A nanobody against guanylate kinase from Eubacteriales

The nanobody in this study covers a surface of loops and helices on a guanylate kinase from Eubacteriales. The loops offer valines, aromatic rings and backbone groups available for hydrogen bonding, while the neighboring helices mix charged side chains with small nonpolar ones.

The target sequence is: MENGKGLLVVVSGPAGSGKGTVNKKLLETGDFVFSVSATTRAPRPGEVDGVNYHYIGREDFEARVGRGELLEHTVYCGNYYGTLRSETEAVLASNRNLLLEIEVEGAMNIKRRYPEAVLIMLLPPSYSVLEARLRGRGTETEEVILRRMARAREELEFLPNYDYVVYNRENGVDAAAEEIRAIVTAEKHSVRRDPDAKKRFFEN

The starting nanobody is: EVQLVESGGGLVQAGGSLRLFCAASGFTLSNSIVAWLRQAPGKRREWVALIQIPTLIRYADSVKDRFTISRDNAKNTVSLQMNSLKPEDTAIYFCARRESRSGALWGQGTQVTVSS

In silico complex, binder last:
């Protein structure tokens, strides 16, 4: 592995895990770049092309799939979502890590196609803490809270397919972000990622 | 308080230049996706330029080769250098930073007026 190459990192987690806040902290370090997904959904008021998503037509999306221009794609609420290969390659070549914000199903597609991707599940300390965090928002109906809890159970079925778990403890956003950074640093030192290490050592 | 503040707007003669700045306070812009947009009177807001990293920069066709977007992480700013300005570049210019998959943080805008 080239010593100046970033890693493809997926951080998944249920609603209430603090994923957005942890990801924001990771971006502030400067070593992570956020992936902008392509979608066939129309932009909503306030959304910006290239900022929130790359908004493309359904036929264009399907053509890009056929040309191999997407690392992964999924269907969500009747619309396609996908990760652009060219954006991924540009980020990794710049010695920065690409942070993918995709659902667990998309993460499985990424890992299958790119076994070198690092999949991290971010969780609250327990299911009861997750429930307390969801209820503490104070703005959702019981129906919505139960639906989010049920989705969290579904997402946890994917946990055995993840590479790491990180817990976001109370007031622990900085610590969780540091643990994710430590994981990525350790992965970059993996011997399996640097097959030319011996060759480079003797190139004097 | 997190916010974006645009500056550098003003009145300029056709063919002239201006440099706009988008400054962040309360957060760090590093590697954030930042775009410049503009809105002329009576027209829809249109995208102008965006930057994520130096190798991921895009421009609208109407400003390509005249405008340059850049990032200064030490000053926590993104800037837009506008050269060879035309009267049709007259607009309020806004910067926006990605907040979430469906949300963006917007600045208040800065007026650019290009006289003929």
């Amino acid at each position: 592995m080239e010593n100046g190459k970033g890693l493809l990192v997926v951080v998944s987690g249920p609603a209430g895990s603090g994923k957005g806040t942890v990801n924001k902290k990771l971006l502030e370090t400067g070593d992570f770049v956020f992936s902008v997904s392509a979608t066939t959904r129309a932009p909503r008021p306030g959304e910006v092309d290239g900022v929130n998503y790359h908004y493309i037509g359904r036929e264009d999306f399907e053509a890009r799939v056929g040309r191999g221009e997407l690392l992964e794609h999924t269907v969500y609420c009747g619309n396609y979502y996908g990760t652009l290969r060219s954006e991924t390659e540009a980020v990794l070549a710049s010695n920065r890590n690409l942070l993918l914000e995709i659902e667990v199903e998309g993460a499985m597609n990424i890992k299958r196609r790119y076994p070198e991707a690092v999949l991290i599940m971010l969780l609250p300390p327990s299911y009861s803490v997750l429930e307390a965090r969801l209820r503490g928002r104070g703005t959702e109906t019981e129906e919505v809270i139960l639906r989010r809890m049920a989705r969290a159970r579904e997402e946890l079925e994917f946990l055995p397919n993840y590479d790491y778990v990180v817990y976001n403890r109370e007031n622990g956003v900085d610590a969780a972000a540091e643990e994710i950074r430590a994981i990525v640093t350790a992965e970059k030192h993996s011997v399996r990622r640097d097959p030319d290490a011996k060759k480079r050592f003797f190139e004097n | 308080e997190v916010q974006l503040v645009e500056s550098g707007g003003g009145l300029v003669q056709a063919g002239g230049s201006l440099r706009l700045f988008c400054a962040a306070s309360g957060f760090t812009l590093s590697n954030s996706i930042v775009a410049w947009l503009r809105q002329a009177p009576g027209k829809r807001r249109e995208w102008v330029a965006l930057i994520q990293i130096p190798t991921l920069i895009r421009y609208a066709d109407s400003v390509k080769d005249r405008f340059t977007i850049s990032r200064d992480n030490a000053k926590n700013t993104v800037s837009l250098q506008m050269n060879s300005l035309k009267p049709e570049d007259t607009a309020i210019y806004f910067c926006a930073r990605r907040e979430s998959r469906s949300g963006a943080l917007w600045g208040q805008g800065t007026q650019v007026t290009v006289s003929s």

Residues are numbered sequentially along each chain, not by an antibody convention. Every structure and outcome here is a computed prediction rather than a laboratory measurement.

At the start, binder Asn31 in CDR1 hydrogen bonds to target Arg96 and to the backbone of target Gly30 and Phe32. In CDR2, Ile53 lies against target Val33, Val91 and Arg96. In CDR3, Arg98 rests on target Phe34, Val51 and Asn52 and forms a salt bridge with target Glu101. Each design adds substitutions to the best sequence so far, called the template, and is compared with it.

Design 1, Ile33Phe + Ser102Arg, ranks lower than the starting template. Binder Ile33 sits against target Val36 and Val51, and Ser102 against target Glu47, but the variant cannot be placed reliably on the kinase. A phenyl ring may be too bulky beside the valines, although either substitution could be responsible.

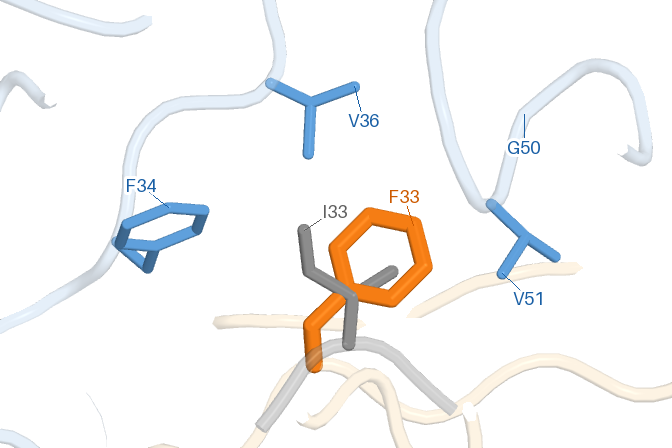
Ile33Phe beside target Phe34, Val36 and Val51, with the old side chain in gray, the new one in orange and target residues in blue. In every panel, a dashed line is a polar contact in that particular model; the discussion ignores those that don't recur across predictions.

Design 2, Ile53Ser + Leu56Lys + Ser102Tyr, is inferior by the score. In the template, Ile53 covers target Val33 and Val91, and Leu56 meets target Glu87 and Ala90. The variant has no dependable pose. Making both CDR2 side chains polar plausibly sacrifices hydrophobic contact, but the tyrosine may contribute too.

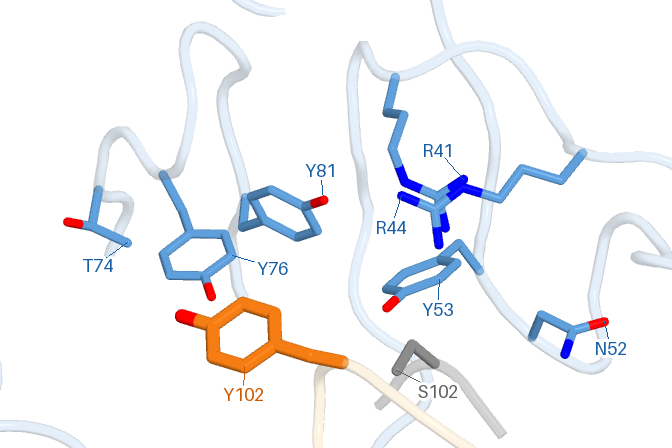
Ser102Tyr near target Arg44, Asn52, Tyr53 and Tyr76.

Design 3, Arg101Trp, is predicted to be damaging. Binder Arg101 lies on target Tyr53 and Glu101, close to the like charge of target Lys19. Tryptophan removes that charge yet leaves the binding geometry uncertain, suggesting that a large, rigid ring suits this site poorly.

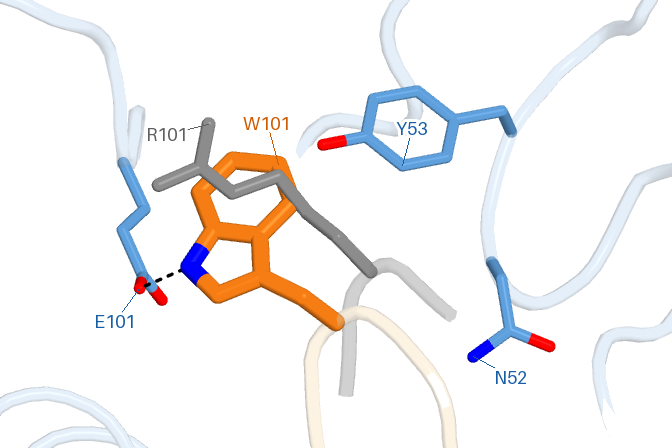
Arg101Trp with target Asn52, Tyr53 and Glu101.

For design 4, Ser30Ile + Leu50Gln + Pro54Gly, the predicted effect is negative. Of the original binder residues, only Leu50 makes firm contact, against target Gly50. Glutamine there would need polar partners, and replacing proline with glycine could loosen CDR2. Without a reliable model of the new complex, both explanations remain conjecture.

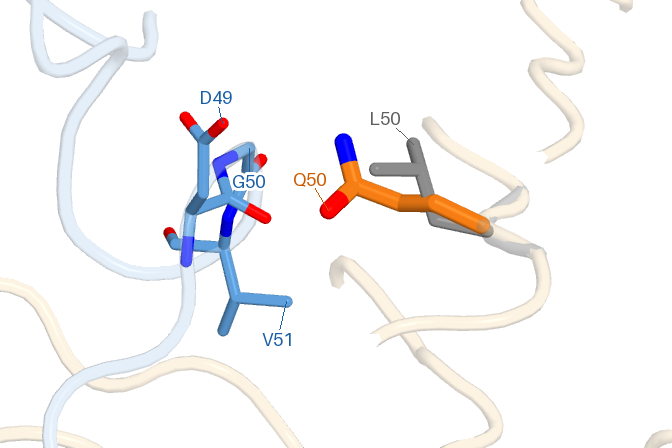
Leu50Gln, laid onto the template's pose, beside target Asp49, Gly50 and Val51.

Design 5, Arg98Lys + Ser100Thr + Arg101Lys, ranks lower. Template Arg98 hydrogen bonds to the backbone of target Val51, and the backbone of Ser100 bonds to target Asn52. Although every charge is preserved, no clear pose emerges. Lysine lacks arginine's flat, multiply donating guanidinium group, so shape and hydrogen bonding may matter here beyond charge.

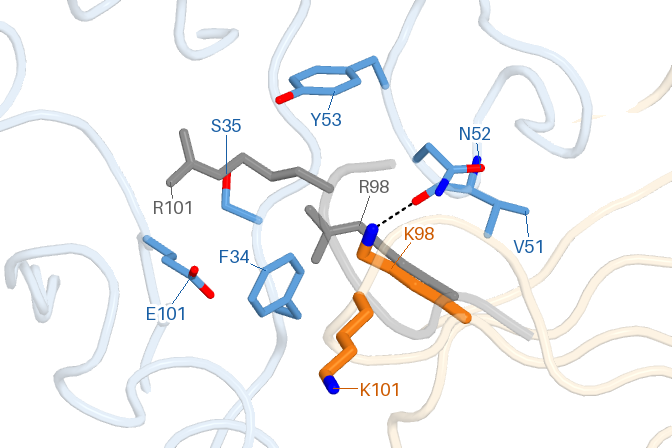
Arg98Lys and Arg101Lys among target Phe34, Val51, Asn52, Tyr53 and Glu101.

Design 6, Arg101Asp, is superior by the score and becomes the template. The aspartate keeps contact with target Tyr53 and adds a hydrogen bond to it, and the positive charge near target Lys19 is gone. These gains appear to outweigh placing an acid near target Glu101. Elsewhere, binder Asn31 loses its bond to target Phe32, and binder Ile33 its contact with target Val36. Because the substitution is made alone, the improvement belongs to it.

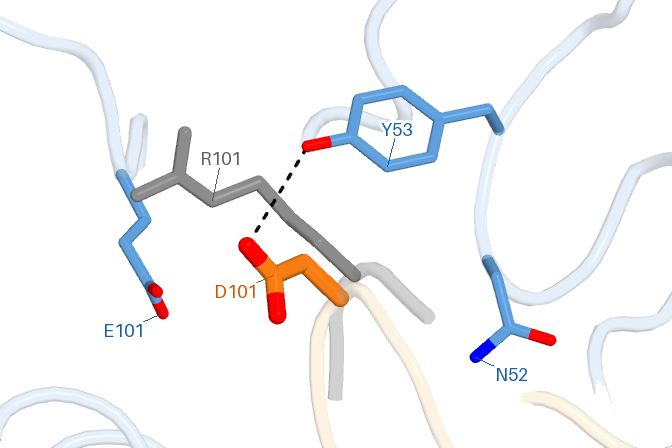
Arg101Asp with target Asn52, Tyr53 and Glu101.

Design 7, Arg98Lys + Ser100Ala + Ser102Ala, is predicted to be severely damaging. Binder Ser102 only grazes the target, and Ser100 bonds to target Asn52 through its backbone, which alanine retains. Suspicion therefore falls on losing Arg98 from target Phe34 and Val51, though the variant yields no trustworthy structure to confirm this.

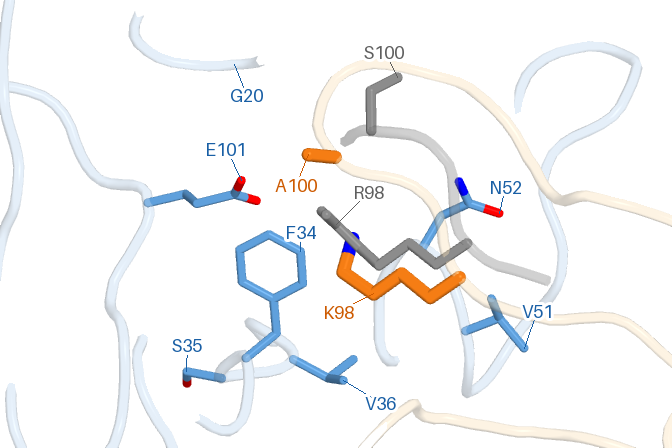
Arg98Lys and Ser100Ala near target Gly20, Phe34, Val51 and Asn52.

For design 8, Thr55Leu + Glu99Asp, the predicted effect is positive, and both substitutions enter the template. Binder Thr55 has no steady partner, whereas leucine brushes target Ala90, Ser94 and Arg96. Shortening binder Glu99 reduces its salt bridge with target Lys24 to a glancing contact. In CDR1, Ser30 and Asn31 gain bonds to the backbone of target Glu28 and Phe32, respectively, while Asn31 releases target Arg96. The benefit cannot be assigned to either substitution and may be partly indirect.

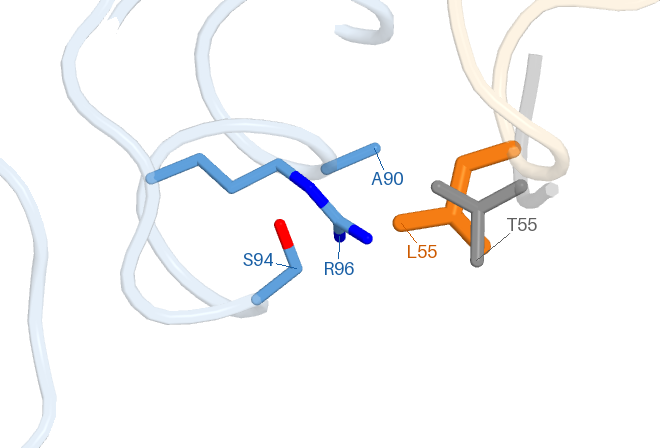
Thr55Leu beside target Ala90, Ser94 and Arg96.

Design 9, Gln52Ile + Arg98Gln + Asp101Pro, ranks far lower. Template Gln52 and Arg98 both touch target Phe34 and hydrogen bond to the target backbone, while Asp101 lies on target Tyr53. The variant replaces all of these side chains, with proline also constraining CDR3, and its position on the kinase is unresolved.

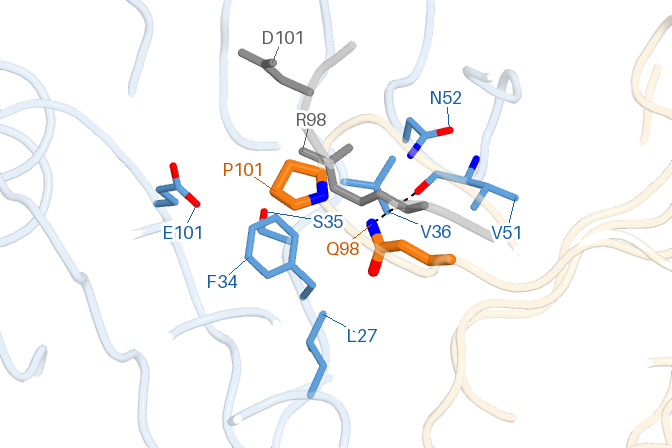
Arg98Gln and Asp101Pro near target Phe34, Val51, Asn52 and Glu101.

Design 10, Ser30Asn + Ile33Leu + Ser100Tyr, is greatly inferior by the score. In the template, Ser30 bonds to target Glu28, Ile33 fits among target Phe34, Val36 and Val51, and the Ser100 backbone meets target Asn52. No convincing pose remains. Tyrosine is the largest change in size and might displace CDR3, but its effect is not isolated.

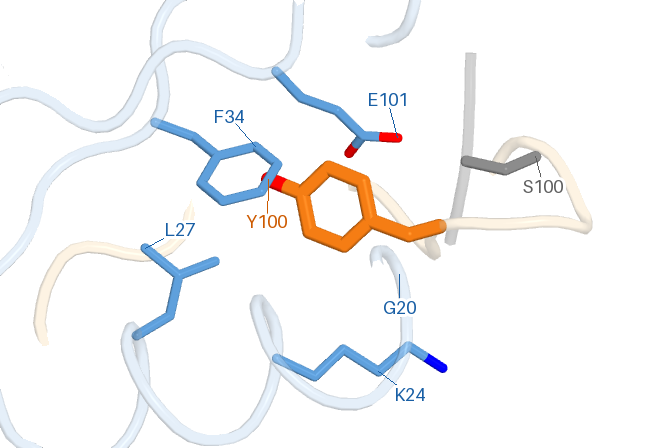
Ser100Tyr among target Gly20, Lys24, Leu27 and Phe34.

Design 11, Leu55Phe, is predicted to be damaging. The ring settles against target Ala90, Val91 and Ser94, a helix that leucine touches only lightly, while binder Asp101 loses contact with target Tyr53. Closer packing by CDR2 may thus come at the expense of CDR3.

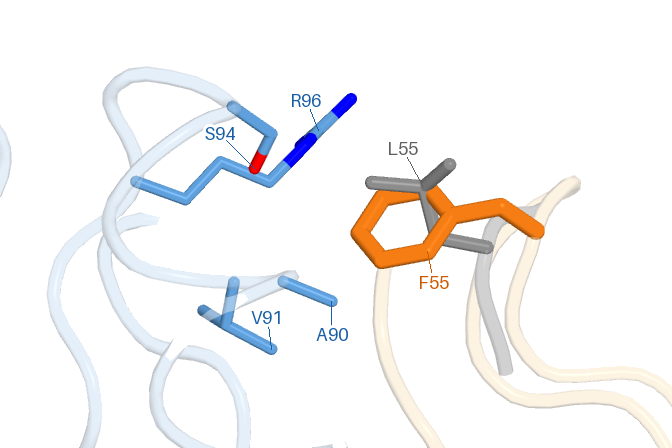
Leu55Phe beside target Ala90, Val91, Ser94 and Arg96.

For design 12, Ser100Arg + Asp101Arg, the predicted effect is strongly negative. The template residues engage target Asn52 and Tyr53, but the variant cannot be positioned with confidence. It reverses the favorable substitution of design 6 and adds another long cation, which may be unwelcome near target Lys19 and Lys24.

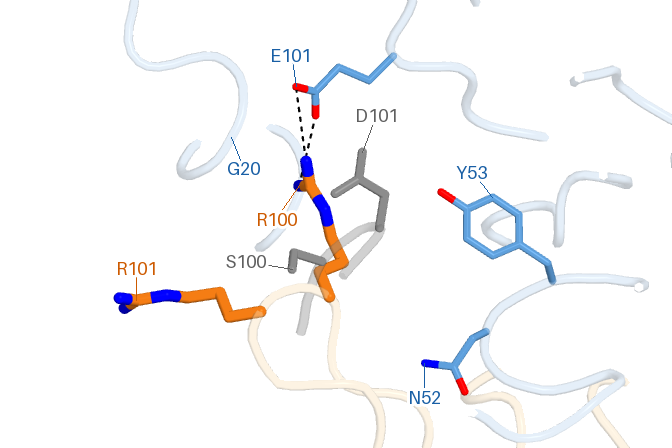
Ser100Arg and Asp101Arg near target Gly20, Asn52, Tyr53 and Glu101.

Design 13, Thr28Arg + Ile33Val, is predicted to be tolerated, ranking about level with the template, which is retained. Binder Thr28 skims target Glu28, whereas arginine lies on target Thr29. The smaller valine keeps target Val51 but gives up Phe34 and Val36. Binder Asn31 regains its bond to target Arg96 as CDR1 loses those to the backbone of target Glu28 and Phe32, so gains and losses seem to cancel.

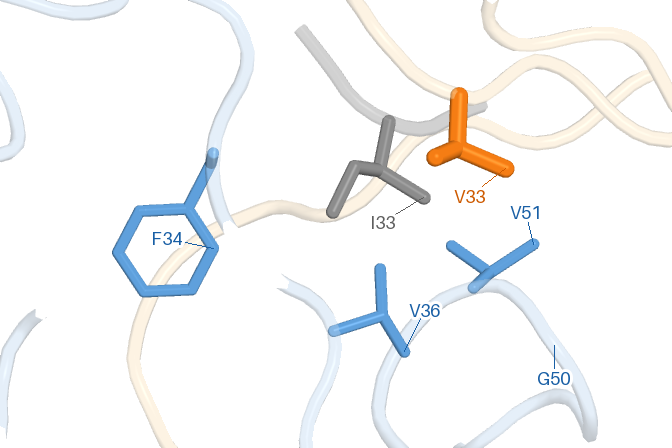
Ile33Val beside target Phe34, Val36 and Val51.

Design 14, Asn31Gln + Arg98Leu, ranks much lower. Both original side chains bond to the target backbone, Asn31 at Gly30 and Phe32, and Arg98 at Val51 and Asn52. Glutamine moves the amide outward, and a leucine side chain cannot hydrogen bond at all. Either could explain why no well-defined complex is predicted.

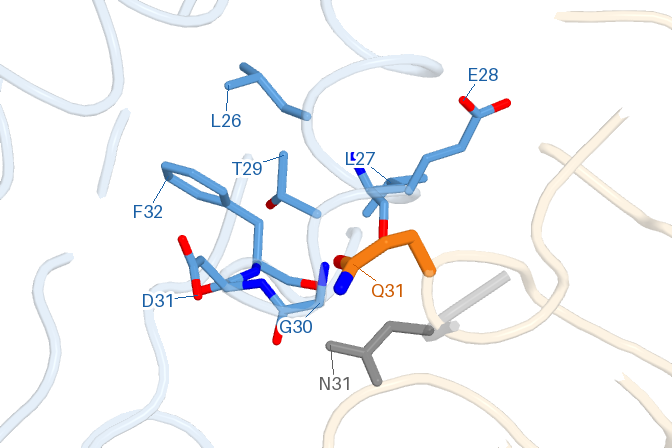
Asn31Gln, laid onto the template's pose, beside target Gly30, Asp31 and Phe32.

For design 15, Asp99Glu + Ser102Gln, the predicted effect is roughly neutral, and the template stands. The longer acid restores the salt bridge with target Lys24, and binder Asp101 regains its hydrogen bond to target Tyr53. Gln102, like serine, only skirts target Glu47 and Asn52. The added polar bonds may do little more than repay the cost of displacing water.

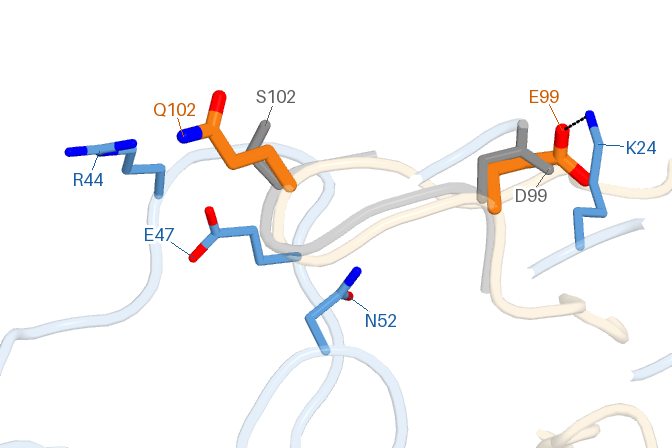
Ser102Gln and Asp99Glu with target Lys24, Arg44, Glu47 and Asn52.

Design 16, Ser30Lys + Ile33Val, is predicted to be advantageous, and both substitutions are carried forward. Binder Lys30 rests on target Gly30 instead of bonding to target Glu28, and the valine again keeps only target Val51. Binder Asn31 trades its bond to target Phe32 for one to Arg96 and contact with target Val33, while binder Ile53 replaces Leu56 against target Val91. Since Ile33Val also appears in the neutral design 13, lysine may be the useful change, but neither is tested alone.

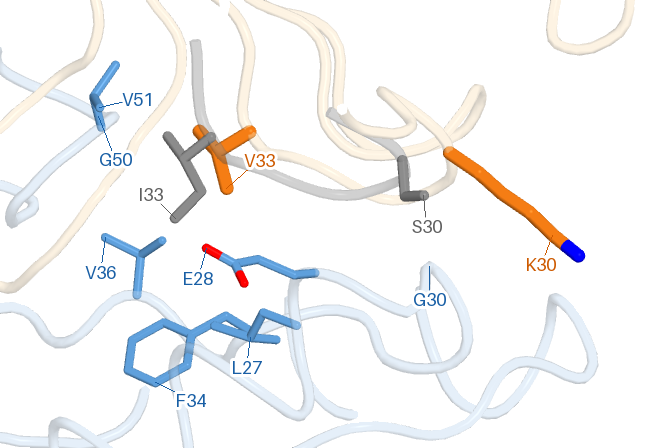
Ile33Val and Ser30Lys near target Glu28, Gly30, Val36 and Val51.

Design 17, Asn31Phe + Ser102His, is inferior by the score. Phenylalanine spreads over target Gly30 through Val33 and Arg96, and histidine turns a marginal contact into hydrogen bonds with target Arg44 and Glu47. The ring cannot, however, reproduce asparagine's bonds to target Gly30 and Arg96. Covering these polar groups without satisfying them is a plausible cost, though histidine may share the blame.

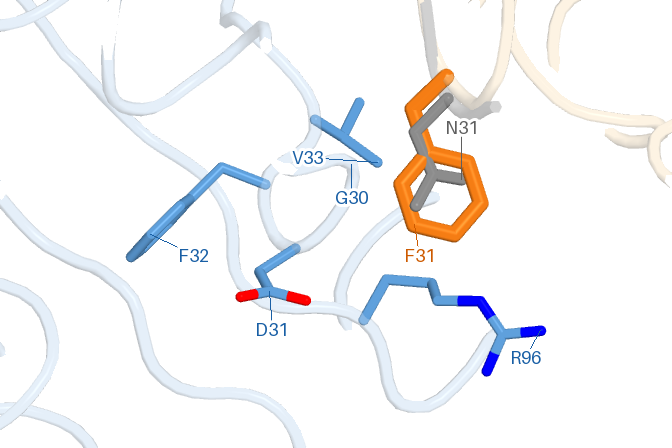
Asn31Phe with target Gly30, Asp31, Phe32, Val33 and Arg96.

Design 18, Gln52Leu + Asp99Glu + Gly103Gln, ranks far higher and becomes the template. Binder Leu52 gives up glutamine's bond to the backbone of target Phe34 and lies against target Val33 and Glu87. Glu99 makes firmer contact with target Lys24, while Gln103 loses glycine's backbone bond to target Asn52 and touches only lightly.

CDR1 also rearranges: binder Phe27 meets target Glu28, and binder Thr28 forms a backbone-to-backbone bond with that residue. Binder Lys30, Val33 and Ile53 lose their respective contacts with target Gly30, Val51 and Val33. The local changes do not readily explain so large a gain, which may reflect a reseating of the nanobody, and no single substitution can take the credit.

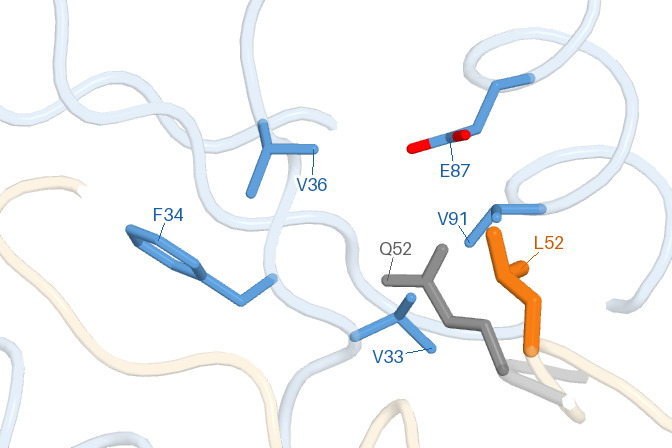
Gln52Leu among target Val33, Phe34, Val36, Glu87 and Val91.

Design 18 is the best overall, ranking far above the start with a confidently predicted interface. It carries Ser30Lys + Ile33Val + Gln52Leu + Thr55Leu + Arg101Asp + Gly103Gln, with position 99 back at its original glutamate.

Its sequence is: EVQLVESGGGLVQAGGSLRLFCAASGFTLKNSVVAWLRQAPGKRREWVALILIPLLIRYADSVKDRFTISRDNAKNTVSLQMNSLKPEDTAIYFCARRESDSQALWGQGTQVTVSS

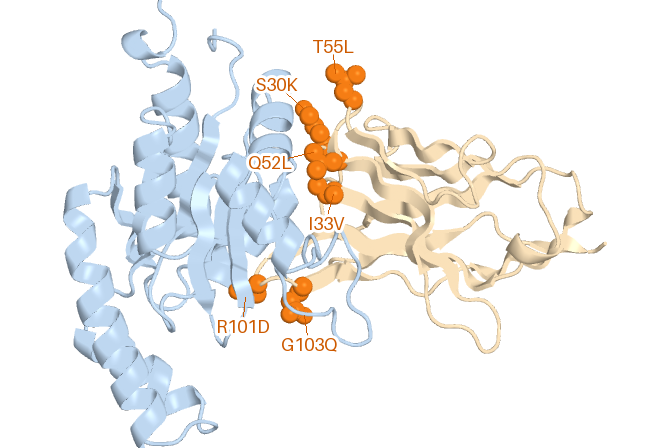
The final complex, with the target in pale blue, the binder in pale orange and side chains that differ from the start as orange spheres.

The predictions favor a binder that combines well-placed hydrogen bonds with moderately sized hydrophobic groups. In the final model, binder Arg98 lies across target Phe34, Val36 and Val51, bonds to target His54 and the backbone of Phe34 and Gly50, and pairs with target Glu87. The short amide of binder Asn31 links target Gly30 and Arg96. Every design replacing either residue ranks lower, though always with other substitutions present.

Aliphatic side chains supply much of the remaining interface. Binder Leu52, Ile53 and Leu56 together cover target Val33, Ala90 and Val91, Leu50 meets target Gly50, and framework Leu37 joins Trp106 against target Val48. At position 101, the predictions prefer aspartate to arginine or tryptophan. The flanking serines persist, with Ser100 bonding to target Gly20 and Ser102 to target Asn52 and Tyr53.

The predictions disfavor aromatic rings at binder positions 55 and 101. With less certainty, because the substitutions come in combination, they also disfavor rings at 31 and 33, bulk at 100, and polar replacements at 50, 53 and 56. On this surface, a side chain that gains contacts does not necessarily improve the predicted fit of the whole nanobody.